# A nanobody interface on a bacterial DUF1905 protein

A phenylalanine projects from a strand of the target, a bacterial DUF1905 domain-containing protein, and the starting nanobody surrounds it with both loop and framework residues. All structures and effects on binding described here are computed predictions rather than measurements.

Target sequence: VLKMPQVVCSVGEIFPGMHCLWVPDETVNSFGKQKRVIATAAKLQWHCAFNKSKTHGYYIYLNKEKFKELNLKNGSKIKIDFKADTTDLQ

Starting nanobody: QVQLQESGGGLVQAGGSLRLSCAASGRTFNIASMGWFRQAPGTEREFVAAIDWSDDSTYYADSVKGRFTISIDKAKNTVYLQMNSLKPEDTAVYYCAAVEVKGYQVLRTYWGQGTQVTVSS

This is the structural model for those sequences.
């Protein structure tokens, strides 16, 4: 069984000091209207959501705790597996 | 549902100082960060300074470091920009911005109407 390819995301900022991962449009589009996802990178798995920037495309927001936990630097790239988050706000 | 109101702009001679204020009103409890941007005629809006609402971390454009100081009064939901040693190239309309975040979602960036700062030589 073939595994979905990991997605290469670039680390950036949506506002100075507010970090994000830029996600390719085709990746987000493959989820249709499902915006809540579970991201997996190396040792870590976390809940997040696809957000849209008018000027830069889609991204996931990283709060300061997650940014530090992932040991990221602005401008670097990281490989992420995304899957739909079907755990609901019921 | 957040409104931003800037004040404190004006005309000042080079080397002078101004203090800008931006008061946030409305449903402000999900604001994650506030900051200042500026735009001179014929240019794109550029970042000036920002402050994180949770831990007061500050961020500055290289062109203003050492001259401008951003601060916040959380009780009044107001951010300030103290601008010292002003130069003619600081002339611009200064805009306040606030970013609203809830959980994993970035809900909206709010912008004020702008306040003119003019630095004469």
């Amino acid at each position: 069984v073939l595994k979905m390819p990991q997605v290469v995301c670039s680390v950036g900022e949506i506002f100075p000091g507010m970090h994000c991962l830029w996600v390719p449009d085709e990746t987000v589009n493959s989820f249709g209207k499902q915006k809540r996802v579970i991201a997996t990178a190396a040792k870590l798995q976390w809940h997040c959501a696809f957000n849209k920037s008018k000027t830069h495309g889609y991204y996931i927001y990283l709060n300061k705790e997650k940014f530090k936990e992932l040991n990221l630097k602005n401008g670097s790239k990281i490989k992420i597996d995304f899957k739909a988050d079907t755990t609901d706000l019921q | 549902q957040v409104q931003l109101q800037e004040s404190g702009g004006g005309l000042v001679q080079a080397g002078g100082s101004l203090r800008l204020s931006c008061a946030a009103s409305g449903r402000t409890f999900n604001i994650a960060s506030m900051g200042w941007f500026r735009q001179a005629p014929g240019t794109e809006r550029e970042f000036v300074a920002a402050i994180d609402w949770s831990d007061d971390s500050t961020y500055y454009a290289d062109s203003v470091k050492g001259r401008f100081t951003i601060s916040i009064d959380k009780a009044k939901n107001t951010v300030y920009l103290q601008m010292n040693s002003l130069k003619p190239e600081d002339t611009a309309v200064y805009y306040c911005a606030a970013v609203e975040v809830k959980g994993y979602q970035v809900l909206r960036t709010y912008w004020g109407q702008g306040t003119q700062v003019t630095v004469s030589s």

Numbering is sequential along each chain and follows no antibody scheme. The phenylalanine, target Phe15, meets binder Ser33, Phe37, Ala97 and Val99. In the binder's CDR2 loop, Asp52 and Asp55 form salt bridges with target Lys64, while in CDR3, Val106 rests against target Ile14, Asn51, Tyr59 and Tyr61. Each mutant is made from, and compared with, the working design, meaning the best design so far.

## CDR1 and CDR2 around target Phe15

S33W+G35D amounts to a large downgrade in predicted binding. Binder Ser33 normally lies against target Phe15 and Met18, and Gly35 grazes Phe15, but the mutant has no reliable bound arrangement. Crowding by tryptophan and burial of a charge are both plausible causes.

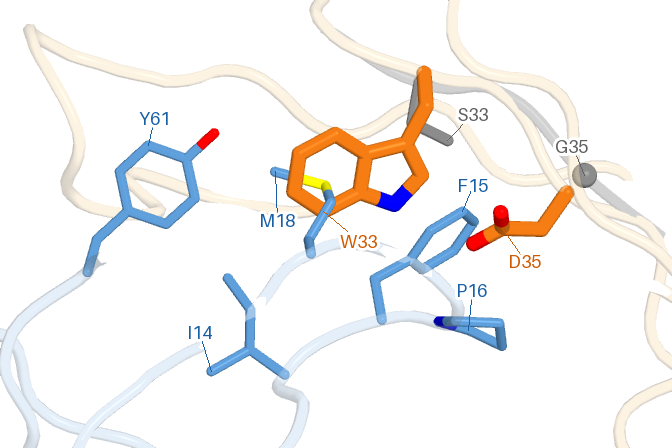
S33W+G35D laid onto the earlier pose, with old side chains in gray, new ones in orange, and target Ile14, Phe15, Pro16, Met18 and Tyr61 in blue. Here and below, any dashes link polar atoms that lie close in one sampled model; some don't hold up in repeat predictions, and the text doesn't count them.

Y59R+L107V is predicted to bind more tightly and becomes the working design. Binder Tyr59 contacts target Pro16 and Gly17 and hydrogen-bonds to Lys64, whereas arginine forms a salt bridge with target Glu13. Neither residue at binder position 107 makes lasting contact, so the charge pair is a plausible explanation, although the two mutations are not separated.

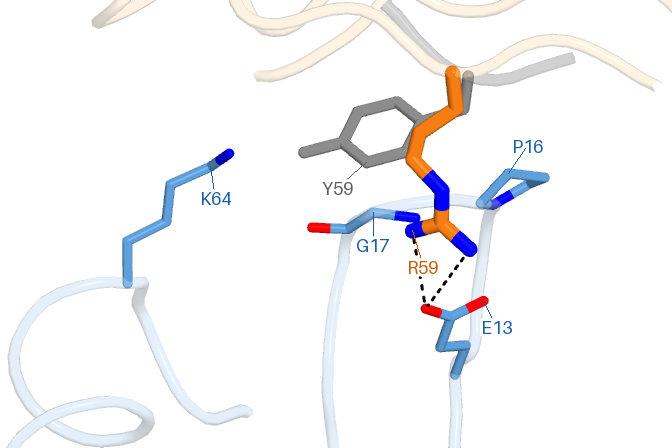
Y59R beside target Glu13, Pro16, Gly17 and Lys64.

## CDR3 along the target strands

As a variant of the working design, Y104D is a weaker predicted binder. The tyrosine spans target His47, Cys48 and Ala49, but aspartate reaches only Cys48, hydrogen-bonding to its backbone. Binder Gln105 picks up target Ala49, apparently too little to replace the broad ring.

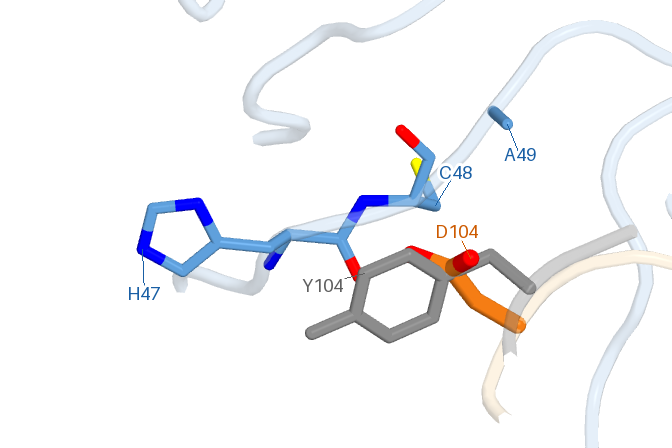
Y104D beside target His47, Cys48 and Ala49.

V101W can be read as a severe setback for modelled binding. Binder Val101 sits against target Tyr61, and with tryptophan there, no dependable complex emerges. The space probably cannot accommodate an indole.

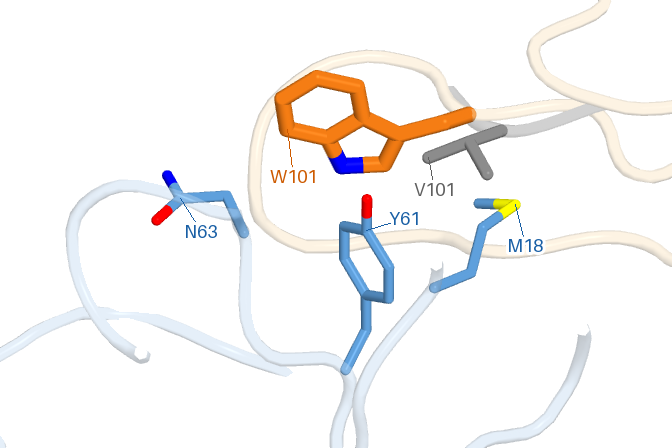
V101W near target Met18, Tyr61 and Asn63.

V106F is expected to bind more tightly and is carried forward. The phenylalanine leaves the valine's site at target Ile14, Asn51, Tyr59 and Tyr61 to lie against Arg36 and Ala49. Binder Val107 takes over the vacated site, and both it and Gln105 gain backbone hydrogen bonds to target Asn51. The loop has in effect slipped by one residue. This new register seems to outweigh the packing lost between binder Tyr104 and target His47 and Cys48, and between binder Asp52 and target Lys64.

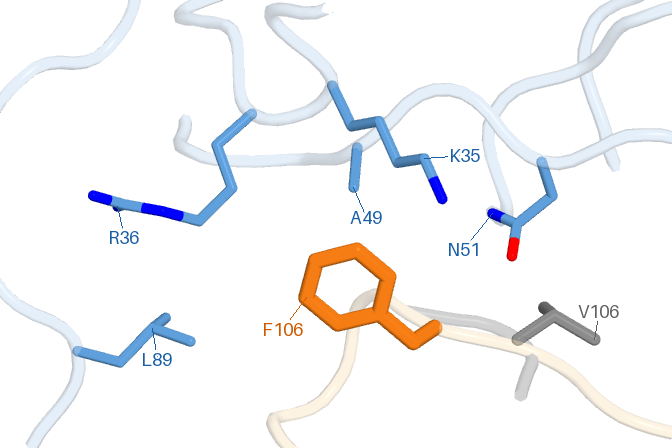
V106F, with the old binder laid onto the new pose, near target Lys35, Arg36, Ala49, Asn51 and Leu89.

Relative to the working design, A97P+V99Y is a far weaker binder in the prediction. Both original residues touch target Phe15, with Val99 also reaching Met18, and the mutant cannot be placed with confidence. Proline may distort the base of the loop, or tyrosine may overfill the space.

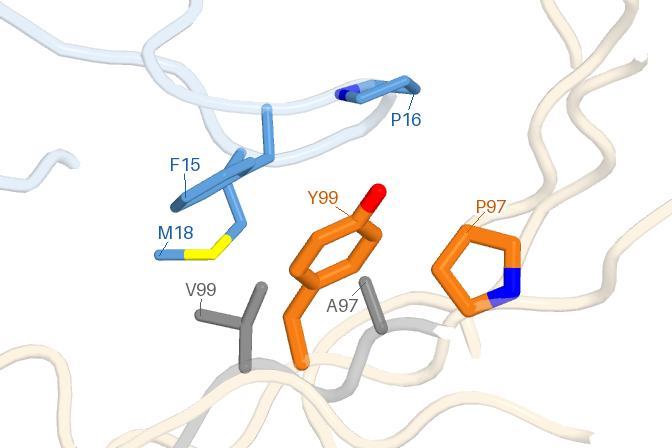
A97P+V99Y around target Phe15, Pro16 and Met18.

F106I+V107R represents a large downgrade in computed binding. Isoleucine gives up target Arg36 and Ala49 for Ile14, Tyr59 and Tyr61, while binder Arg107 finds no stable partner. The backbone bonds from binder positions 105 and 107 to target Asn51 disappear. The loop seems to slip back, perhaps because arginine suits the largely nonpolar site poorly, or because isoleucine cannot stand in for the ring.

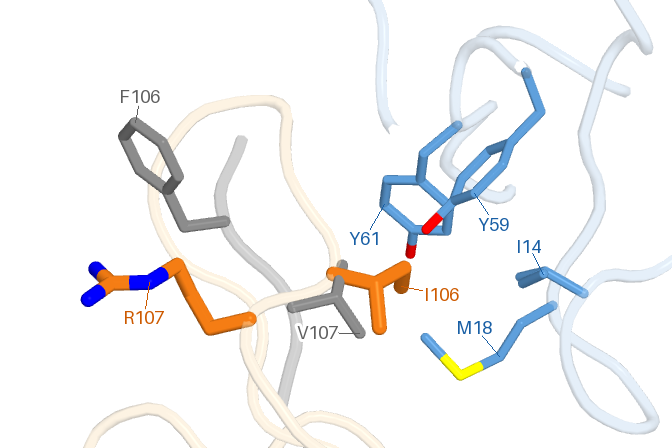
F106I+V107R, with the old binder laid onto the new pose, near target Ile14, Met18, Tyr59 and Tyr61.

A50M+Q105M is predicted to bind much more loosely. Binder Met50 presses on target Phe15, which alanine only brushes, and binder Ser33 and Ala97 lose that ring as Thr109 gains it. Met105 touches target Ala49 but lacks the glutamine's Cys48 contact and backbone bond to Asn51. Either disturbance could be responsible.

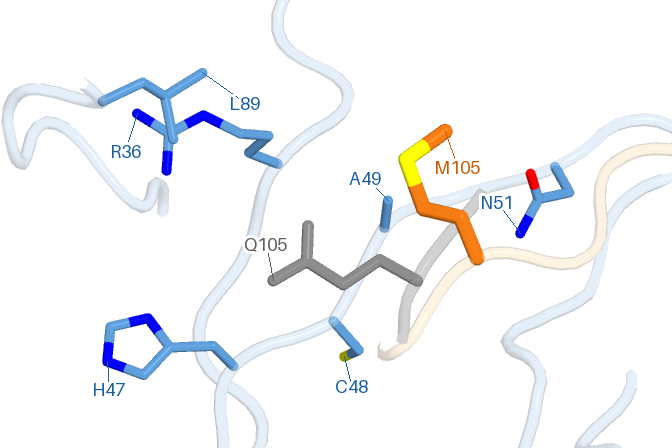
Q105M among target Arg36, His47, Cys48, Ala49, Asn51 and Leu89.

## The polar edge at target Asn63 and Lys64

As a variant of the present working design, Y104D is a stronger predicted binder and is retained. In the shifted loop, binder Tyr104 merely skims target Tyr61, whereas aspartate contacts and hydrogen-bonds to target Asn63. With the ring's earlier packing already gone, a small polar residue appears to fit better. The same mutation can thus have opposite effects in different backgrounds.

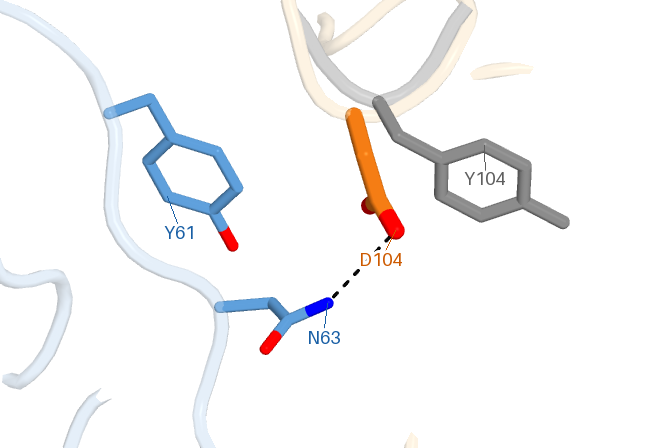
Y104D beside target Tyr61 and Asn63.

S54A can be regarded as neutral for predicted binding and is not adopted. Binder Ser54 has only a glancing contact with target Lys64 and alanine has no persistent one, suggesting that the hydroxyl contributes little.

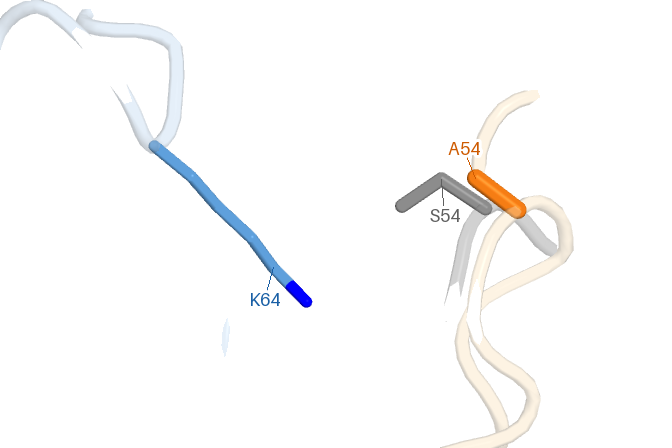
S54A near target Lys64.

## The aromatic contacts and their surroundings

F106H is expected to bind far more loosely than the working design. Binder Phe106 now touches target Arg36, Ala49 and Leu89. Histidine instead moves to target Ile14, Tyr59 and Tyr61, hydrogen-bonding to Tyr59 and making a backbone bond to Asn51, while binder Gln105 loses its own. The smaller, more polar ring apparently fails to hold the shifted register.

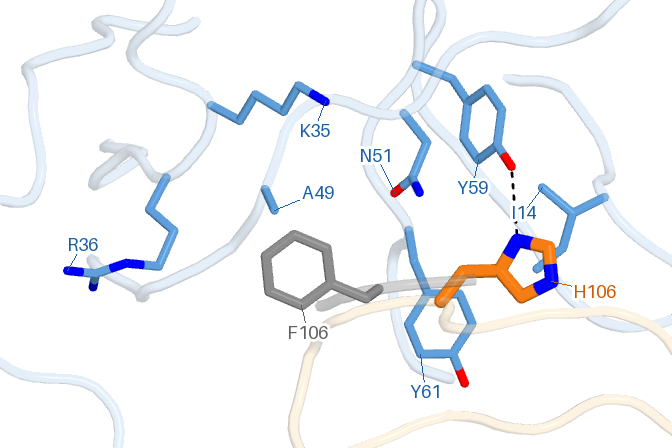
F106H among target Ile14, Arg36, Ala49, Asn51, Tyr59 and Tyr61.

Compared with the working design, S33V+D55Y is a much weaker modelled binder. It replaces a serine lying against target Phe15 and Met18 and an aspartate paired with target Lys64. No trustworthy pose results, so contacts cannot apportion the loss.

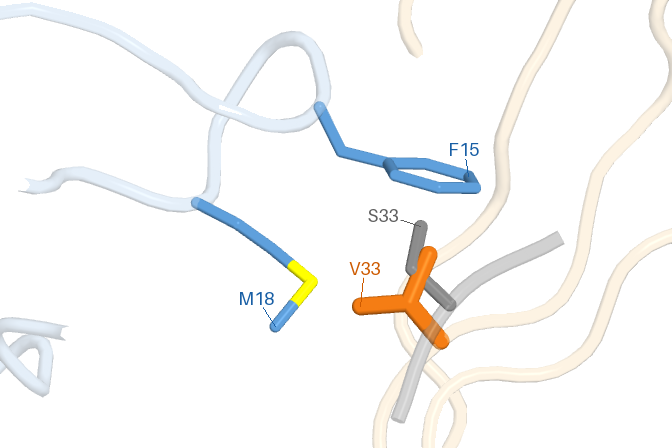
S33V beside target Phe15 and Met18.

G35W amounts to a steep downgrade in predicted binding. Binder Gly35 lies just within reach of target Phe15, and the mutant finds no convincing binding mode. Glycine probably leaves room for the target's ring that tryptophan would fill.

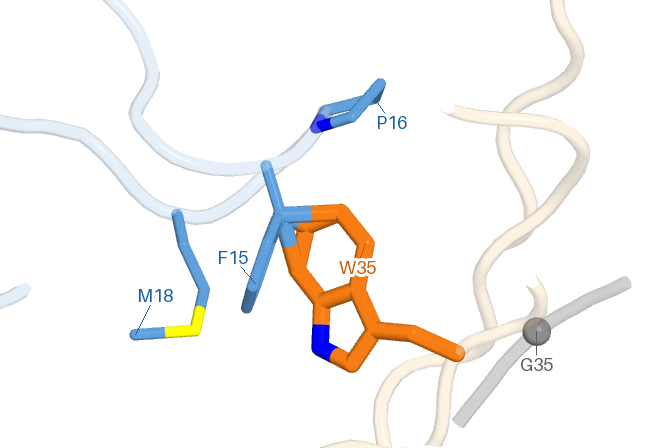
G35W near target Phe15, Pro16 and Met18.

## Hydrogen bonds and charge pairs of CDR2 and CDR3

D104N is about indistinguishable from the working design in computed binding, so aspartate stays. Asparagine loses the hydrogen bond to target Asn63 and only grazes that residue and Tyr61. Neither the bond nor the charge therefore seems essential, and the earlier gain may owe more to removing tyrosine.

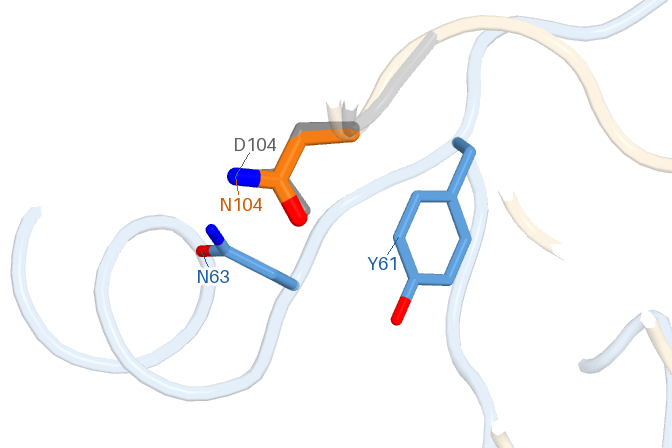
D104N beside target Tyr61 and Asn63.

As a single mutant, D55Y is a far weaker predicted binder. The salt bridge to target Lys64 vanishes and tyrosine makes no steady contact in return, which suggests that the charge pair matters. This mutation could alone account for the S33V+D55Y result, leaving the effect of S33V unknown.

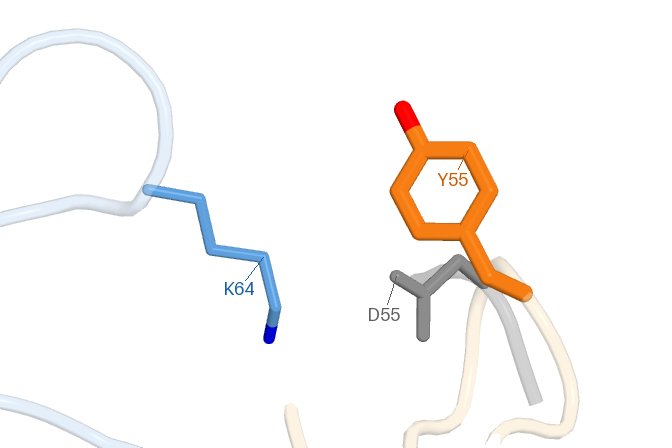
D55Y near target Lys64.

V107N can be read as a major loss of modelled affinity. Asparagine still touches target Ile14 and Tyr59, and hydrogen-bonds to the latter, but loses the valine's contacts with Asn51 and Tyr61. Binder positions 105 and 107 both forfeit their backbone bonds to target Asn51. A polar amide seems a poor substitute for compact hydrophobic packing here.

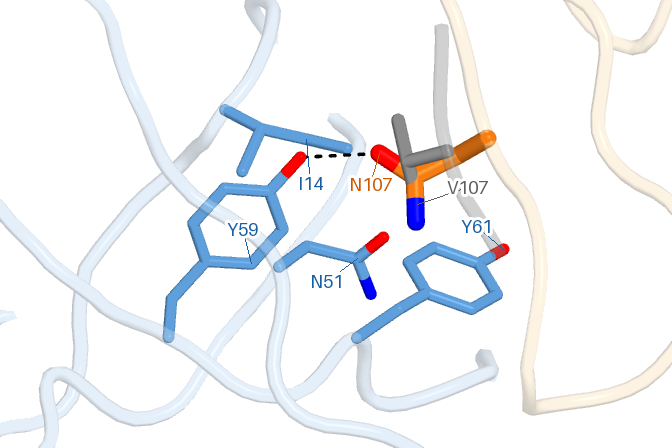
V107N among target Ile14, Asn51, Tyr59 and Tyr61.

R59Y+F106I is predicted to bind much less tightly. The pose shifts, and binder Tyr59 trades the arginine's salt bridge with target Glu13 for contact with Gly17 and a hydrogen bond to Lys64, keeping Pro16. Binder Ile106 leaves target Arg36, Ala49 and Leu89 for Tyr59 and Tyr61. Both changes may contribute.

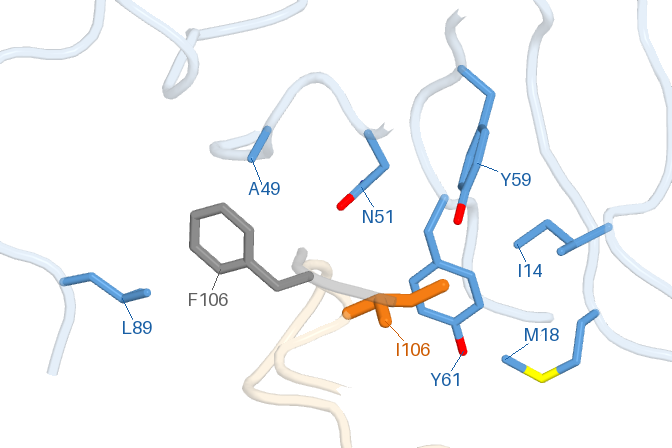
F106I among target Ile14, Met18, Ala49, Asn51, Tyr59, Tyr61 and Leu89.

## The complete interface

The best design overall is Y59R+Y104D+V106F+L107V. Its interface is modelled with confidence, and it is predicted to bind far better than the starting nanobody.

Final sequence: QVQLQESGGGLVQAGGSLRLSCAASGRTFNIASMGWFRQAPGTEREFVAAIDWSDDSTRYADSVKGRFTISIDKAKNTVYLQMNSLKPEDTAVYYCAAVEVKGDQFVRTYWGQGTQVTVSS

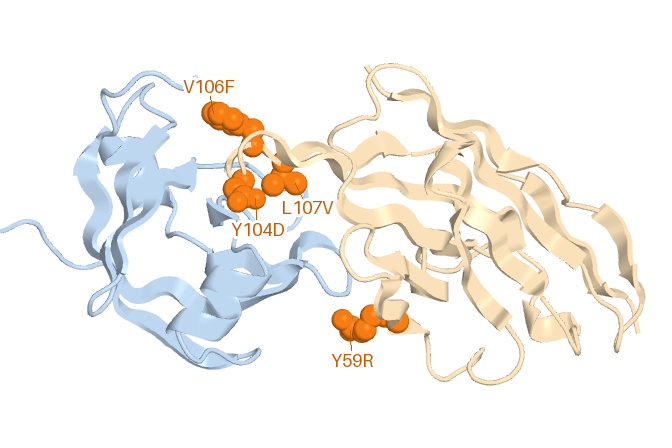
The final complex, with the target in pale blue, the binder in pale orange and side chains that differ from the start as orange spheres.

The predictions favor a binder that leaves room for target Phe15, with small residues at binder positions 33, 35, 50 and 97 beside Phe37 and Val99, and a compact Val101 against target Tyr61. They also favor complementary charges in CDR2, with Asp52 and Asp55 facing target Lys64 and probably Arg59 facing target Glu13.

In CDR3, the preferred arrangement places a nonpolar aromatic ring at position 106 against target Arg36, Ala49 and Leu89, and a small hydrophobic residue at 107 against target Ile14, Tyr59 and Tyr61. Binder residues 105 and 107 then make backbone hydrogen bonds to target Asn51, and position 104 accepts either aspartate or asparagine. The changes to avoid, on this evidence, are added bulk around target Phe15 or at binder position 101, loss of the acid at 55, and polar side chains at 106 or 107.